The target is Colicin D C-terminal domain-containing protein, from bacteria.

Target sequence: MGAEGVFSKVAPATTKQLQKKFKHAEDFGVAGNYSPDNVKKFNLAVQNHLNAPGVKEISGTYRGSPVTFHTDASTGLTVIQNPNGSFLSGWKLNPQQLHHVLKDGKL

Starting minibinder sequence: NEEERRARIIELIRLIIEAVIEYIQLRIAYRRARRRGDPEAARTARRQARQVRNRIIYLIRELRAALAQ

This is the structural model for those sequences.
């Protein structure tokens, strides 16, 4: 066990992945159109979500592949993290998706 | 250098094609949500499609700049 991640949670995200997933940015409170500045705001919102009160870490699968879900059960807002810790995707889950993640860890 | 420029141009073209495919898929999702009477899903699909369209426009501008160098 390294000391990394013991007191902070991060999901490092490449610019390319954030650009690809920007269609979800409004769910994280990032208003406005796609732009490099709003991609940076999206990244900050994703990282803040990992450390927000009430967000649960759930080990599970996404399309059959292992991931960690970081889910706020009250809103459905979720960040999905690869096994290596990097940002994969995220959005506000609909009620059926939220139920599956909370019950079975599957999306 | 020219090798890096060519690699960037190829990558931009790939990203644009992927985004256009995604845009089409979201337009289809919008129409399906409208047909089944699901206005929240329709609004979500429309919002996401708009963001993908804006990304396509940005990528085309980047491609034009790379081609002009």
């Amino acid at each position: 066990m390294g000391a990394e991640g013991v007191f902070s949670k991060v999901a490092p995200a490449t610019t390319k992945q954030l650009q690809k997933k920007f269609k979800h940015a409004e769910d994280f409170g990032v208003a406005g159109n796609y732009s490099p500045d709003n991609v940076k705001k999206f990244n900050l919102a994703v990282q803040n979500h990992l450390n927000a009160p009430g967000v649960k870490e759930i080990s599970g699968t996404y399309r059959g592949s292992p991931v960690t879900f970081h889910t706020d059960a009250s809103t459905g807002l979720t960040v999905i993290q690869n096994p290596n810790g990097s940002f994969l995707s995220g959005w506000k889950l609909n009620p059926q998706q939220l139920h599956h993640v909370l019950k079975d860890g599957k999306l | 250098n020219e090798e890096e420029r060519r690699a960037r141009i190829i990558e931009l073209i790939r990203l644009i094609i992927e985004a256009v495919i995604e845009y089409i898929q979201l337009r289809i999702a919008y129409r399906r949500a409208r047909r089944r009477g699901d206005p929240e899903a329709a609004r979500t699909a429309r919002r996401q499609a708009r963001q993908v369209r804006n990304r396509i426009i940005y990528l085309i501008r980047e491609l034009r700049a790379a081609l002009a160098q």

Every structure and binding outcome here is a computed prediction, and none was measured.

Is Glu11Met/Glu18Asn, in the binder's first helix, predicted to enhance binding? No, it greatly reduces it. In the parent sequence, meaning the best design so far, Glu11 forms a salt bridge with target Lys16, while Glu18 has no steady partner. The variant has no reliable bound pose. Losing the bridge may matter, though removing two negative charges at once leaves the cause open.

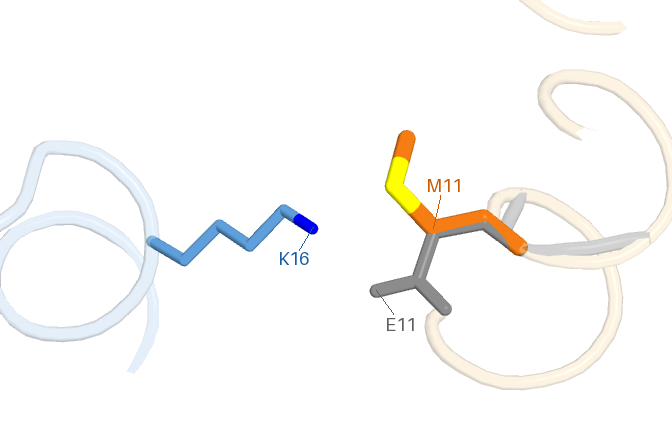
Glu11Met near target Lys16, overlaid on the parent pose, with the old side chain gray, the new one orange and target residues blue. Each close-up shows one of several predicted models, with close polar atoms joined by dashes; the text counts only contacts that most of the models share.

Does the binder bind better with Glu22Tyr? No, it is predicted to bind worse. Glu22, also in the first helix, lies against target Lys23 and pairs with its charge. Tyrosine offers bulk without charge, and no convincing complex emerges, which suggests that this lysine favors an acidic partner.

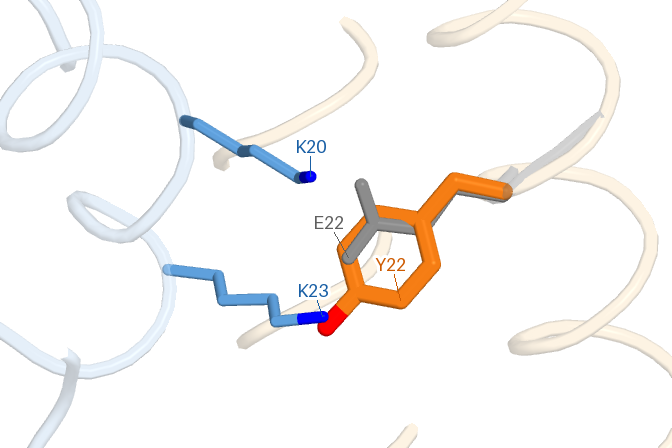
Glu22Tyr overlaid on the parent pose, with target Lys20 and Lys23.

Would Glu22Arg/Arg55Lys hurt the binder's grip? Yes, the modelled grip is far weaker, and the pose becomes uncertain. Arginine at 22 would face target Lys23 with a like charge. In the binder's second helix, lysine at 55 keeps the charge but lacks the broad, flat tip of the arginine that rests on target Gln19 and Tyr34. Either change could be responsible.

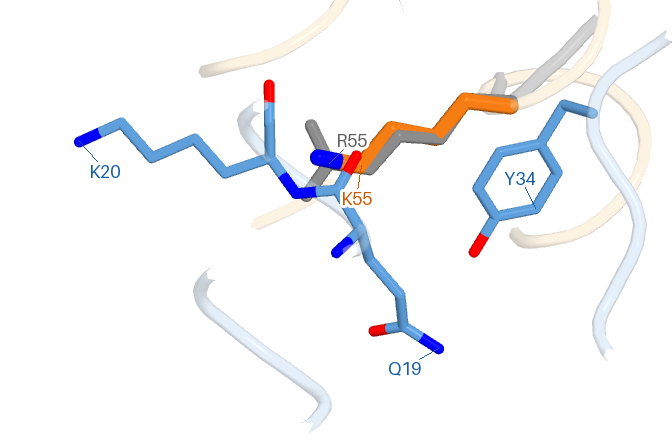
Arg55Lys overlaid on the parent pose, with target Gln19, Lys20 and Tyr34.

If we swap in Glu22Gln/Arg47Asn/Gln48Arg, does the binder hold on any differently? Yes, its predicted hold is much poorer. The changes remove the acid that pairs with target Lys23, take away Arg47's salt bridges to target Glu26 and Asp27, and put a positive charge where Gln48 touches Lys23. With no dependable pose, we cannot separate these effects.

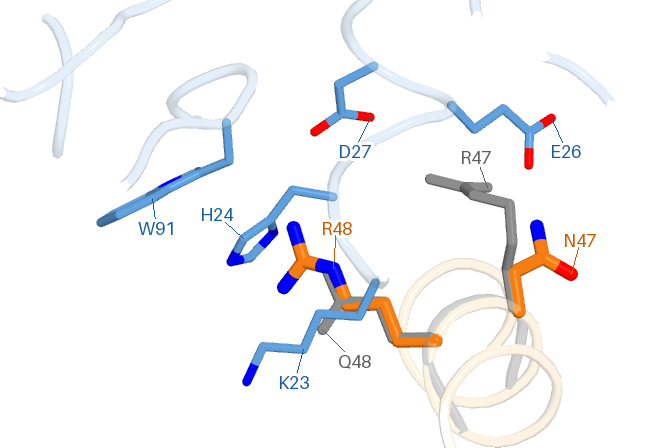
Gln48Arg and Arg47Asn overlaid on the parent pose, with target Lys23, His24, Glu26 and Asp27.

What's the likely effect of Gln48Glu alone? Likely a large gain in binding. This second-helix residue still rests against target Lys23 and now adds a hydrogen bond to target His24. Glutamate has nearly the shape of glutamine, and its charge plausibly suits this lysine and histidine pair. The variant becomes the parent sequence.

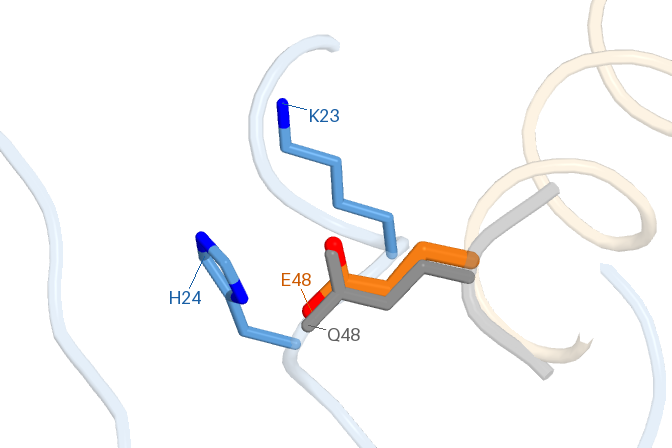
Gln48Glu with target Lys23 and His24.

Does Leu15Asp/Asn54His enhance binding? Yes, the prediction improves. Leu15 in the first helix had no steady contact, whereas aspartate meets target Lys16 and gives it a second salt bridge. In the second helix, histidine at 54 preserves asparagine's packing and hydrogen bond with Asn33, in a target loop. The new bridge is a tempting explanation, but neither change is tested alone. Both carry forward.

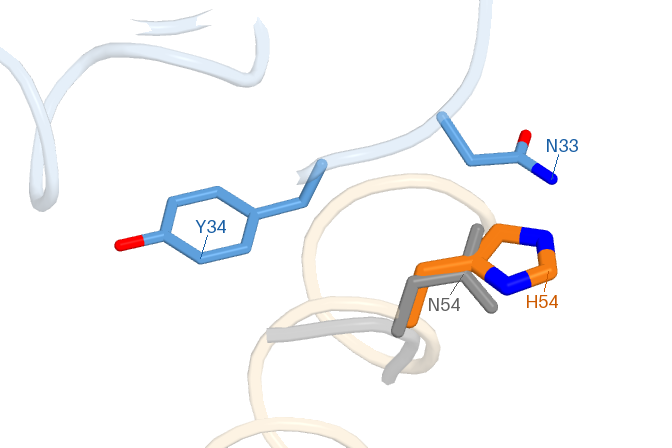
Asn54His with target Asn33 and Tyr34.

Does the binder bind better with Glu11Asp/Leu26Phe/Arg47Leu? No, it is expected to bind far worse, and it finds no trustworthy pose. Aspartate shortens the reach toward target Lys16, phenylalanine enlarges a first-helix residue that only grazes target Lys23, and leucine cannot form Arg47's bridges to target Glu26 and Asp27. This trial cannot tell us which matters most.

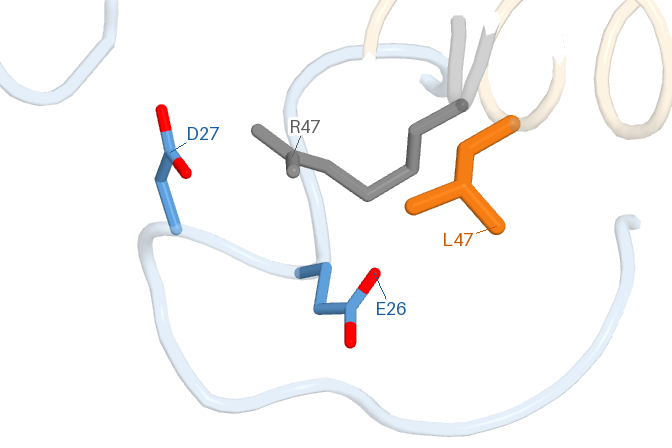
Arg47Leu with target Glu26 and Asp27.

Would Arg14Ile/Glu22Asp/Arg53Lys hurt the grip? No, it is predicted to improve it. Aspartate at 22 keeps both the packing and the salt bridge with target Lys23, so a shorter acid can serve here. Binder positions 14 and 53 have no steady target contact before or after. The contacts do not explain the gain, and all three changes enter the parent sequence together.

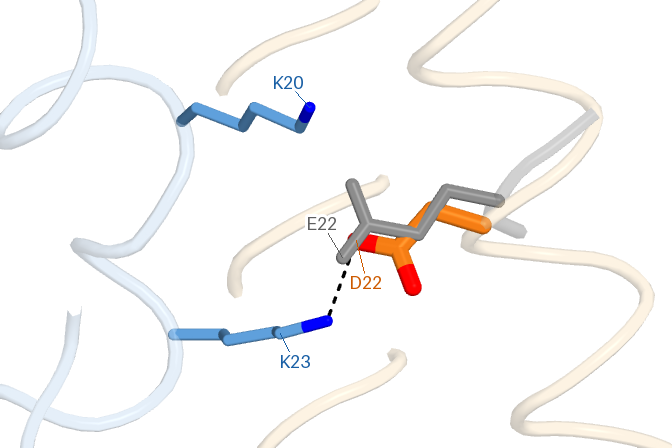
Glu22Asp with target Lys20 and Lys23.

If we swap in Glu48Gln, restoring the original residue, does the binder hold on any differently? Not really; predicted binding is about the same. Glutamine still touches target Lys23. It loses the hydrogen bond to target His24, but also removes a negative charge close to target Asp27, and these effects may cancel. The earlier benefit of glutamate therefore seems to depend on the surrounding sequence. The parent sequence keeps Glu48.

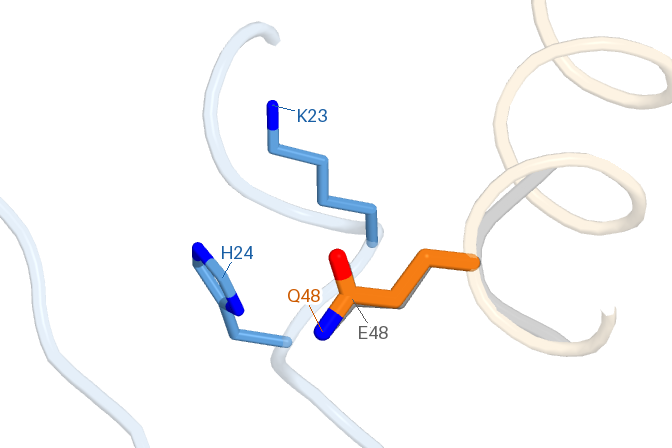
Glu48Gln with target Lys23 and His24.

What's the likely effect of Arg55Asn? Likely a large loss in binding. Arginine lies against target Gln19 and Tyr34, whereas asparagine retains the Tyr34 contact and hydrogen-bonds to the backbone of Gln19. Nearby, binder Gln51 trades its hydrogen bond to the Tyr34 backbone for one to target Asn33. The new bonds apparently cannot replace what arginine's long, charged side chain provides.

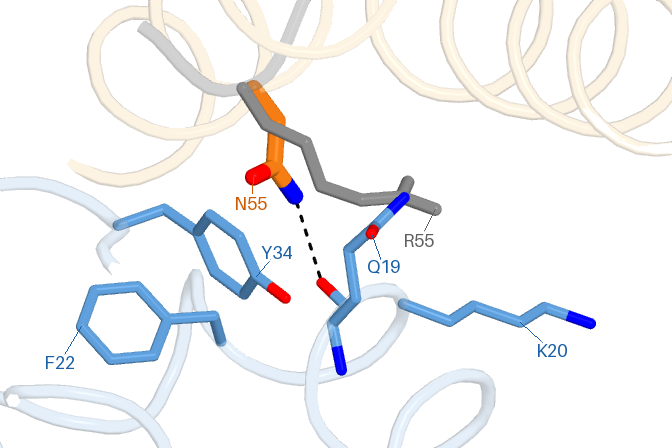
Arg55Asn with target Gln19, Lys20, Phe22 and Tyr34.

Is Asp15Leu/His54Gln/Tyr58Pro expected to enhance binding? No, it reduces it sharply, leaving no credible pose. Leucine gives up a salt bridge to target Lys16, and glutamine alters the partner of target Asn33. Proline removes the ring that sits on target Tyr34 and Pro36, and may also distort the binder's second helix. All three could contribute.

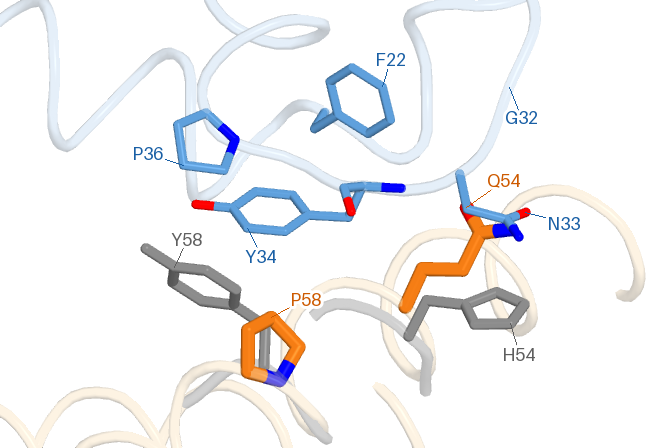
His54Gln and Tyr58Pro overlaid on the parent pose, with target Asn33, Tyr34 and Pro36.

Does the binder bind better with Asp15Tyr/Gln51Met/His54Thr? No, the prediction is far worse, and the placement is unreliable. Gln51 nestles among target Phe22, Lys23 and Asn33 and hydrogen-bonds to the backbone of target Gly32 and Tyr34, which methionine's side chain cannot do in the same way. But tyrosine also forfeits a bridge to target Lys16, and threonine may be too short for Asn33, so we cannot blame position 51 alone.

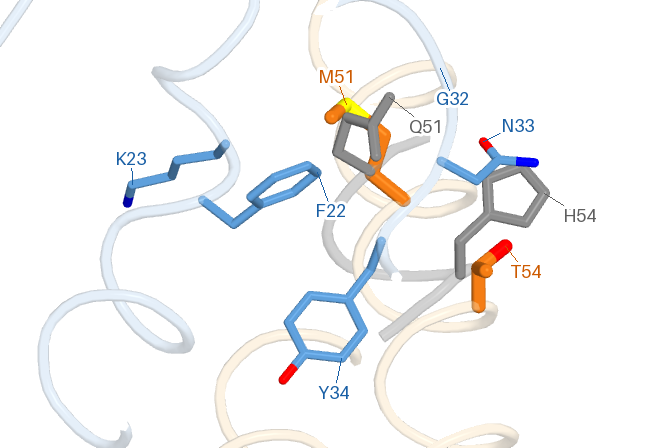
Gln51Met and His54Thr with target Phe22, Lys23, Gly32, Asn33 and Tyr34.

Would Leu26Ser/His54Gln hurt the grip? Yes, it would weaken predicted binding. Serine loses leucine's faint contact with target Lys23, while glutamine stays against target Asn33 without histidine's hydrogen bond. The missing bond may be the cost, though replacing leucine with serine could also destabilize the binder's first helix.

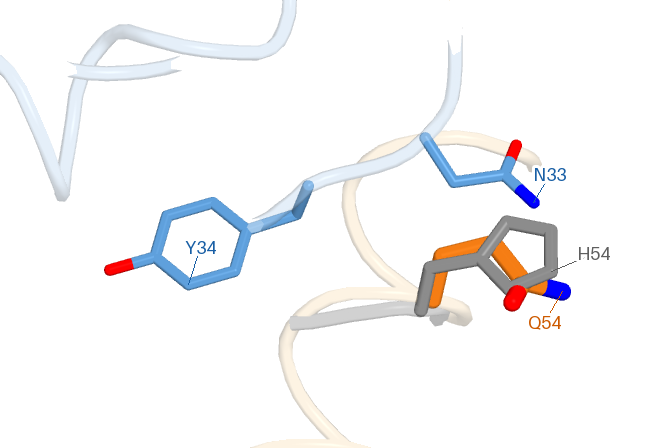
His54Gln with target Asn33 and Tyr34.

If we swap in His54Phe/Arg55Phe/Tyr58Val, does the binder hold on any differently? Yes, it loses much of its modelled hold. Phe54 touches target Asn33 without a hydrogen bond, Phe55 contacts target Gln19 and Lys20 but leaves Tyr34, and Val58 keeps target Tyr34 but misses Pro36. Binder Gln51 also exchanges its bond to the target Gly32 backbone for one to Asn33. Together, these nonpolar side chains seem a poor match for the loop and its surroundings.

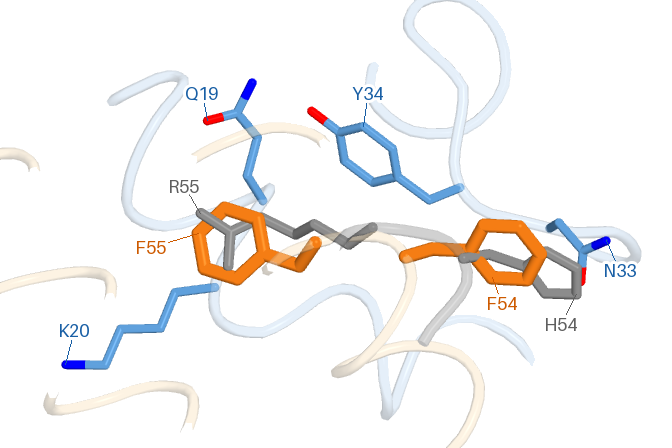
Arg55Phe and His54Phe with target Gln19, Lys20, Asn33 and Tyr34.

What's the likely effect of Arg47Phe? Likely no real change in binding. By now Arg47 bridges only to target Glu26, and phenylalanine keeps the packing there without the charge. Binder Gln51 loses its contact with target Phe22 and both backbone hydrogen bonds, gaining a bond to target Asn33. The contacts do not explain why this costs so little, but the bridge at 47 appears dispensable here. The parent sequence retains arginine.

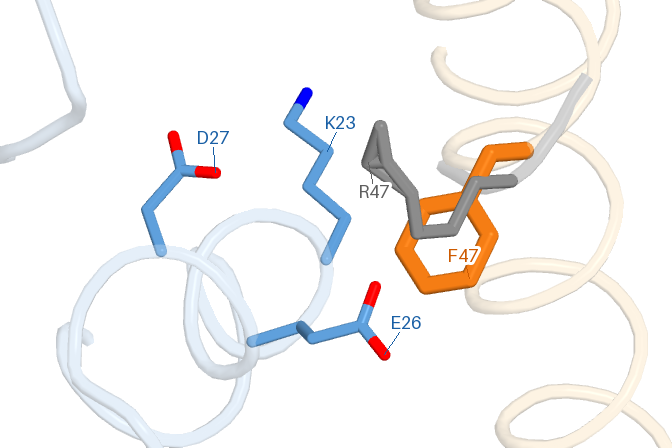
Arg47Phe with target Lys23, Glu26 and Asp27.

Does Arg55Glu enhance binding? No, it is predicted to reduce it greatly, and no well-defined complex forms. Glutamate shortens the side chain that rests on target Gln19 and Tyr34 and reverses its charge. Since neutral asparagine also fares badly, arginine's reach and shape may matter as much as its charge.

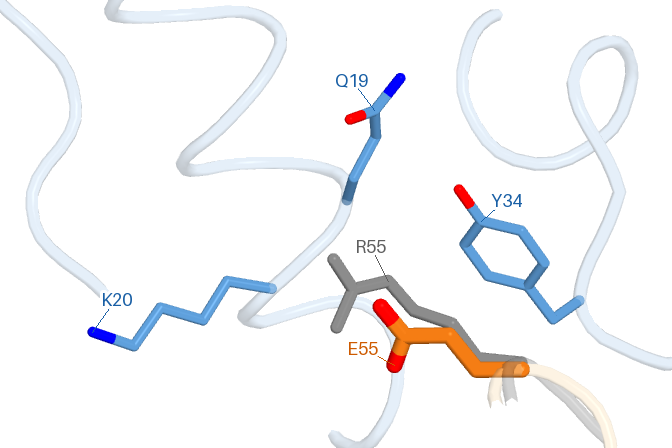
Arg55Glu overlaid on the parent pose, with target Gln19, Lys20 and Tyr34.

The best design overall carries Arg14Ile/Leu15Asp/Glu22Asp/Gln48Glu/Arg53Lys/Asn54His. It has a confidently modelled interface and is predicted to bind far better than the starting design.

Final sequence: NEEERRARIIELIIDIIEAVIDYIQLRIAYRRARRRGDPEAARTARREARQVKHRIIYLIRELRAALAQ

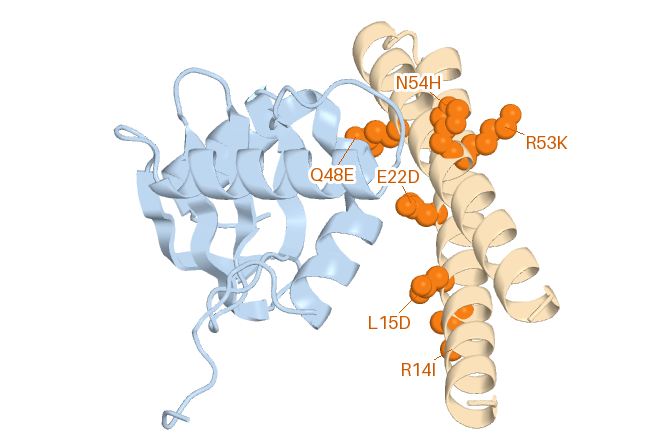
The final complex, with the target pale blue, the binder pale orange and side chains that differ from the start as orange spheres.

So what does this target want from a binder? The predictions favor acids on the first helix: Glu11 and Asp15 for target Lys16, and Asp22 for target Lys23. On the second helix, Val52 and Glu48 also pack against Lys23, and Glu48 bonds to target His24, although glutamine does about as well at 48 in the final background. Position 47 accepts arginine or phenylalanine against target Glu26.

Around the target's loop, the predictions favor keeping Gln51 beside the backbone, a hydrogen-bonding partner such as histidine at 54 for Asn33, Arg55 across Gln19 and Tyr34, and Tyr58 on Tyr34 and Pro36. The evidence is clearest for Arg55, since changes at 51, 54 and 58 always come with others. The predictions argue against replacing that arginine, removing the first helix's lysine-facing acids, pointing positive charges at Lys23, or trading the loop's polar partners for nonpolar ones.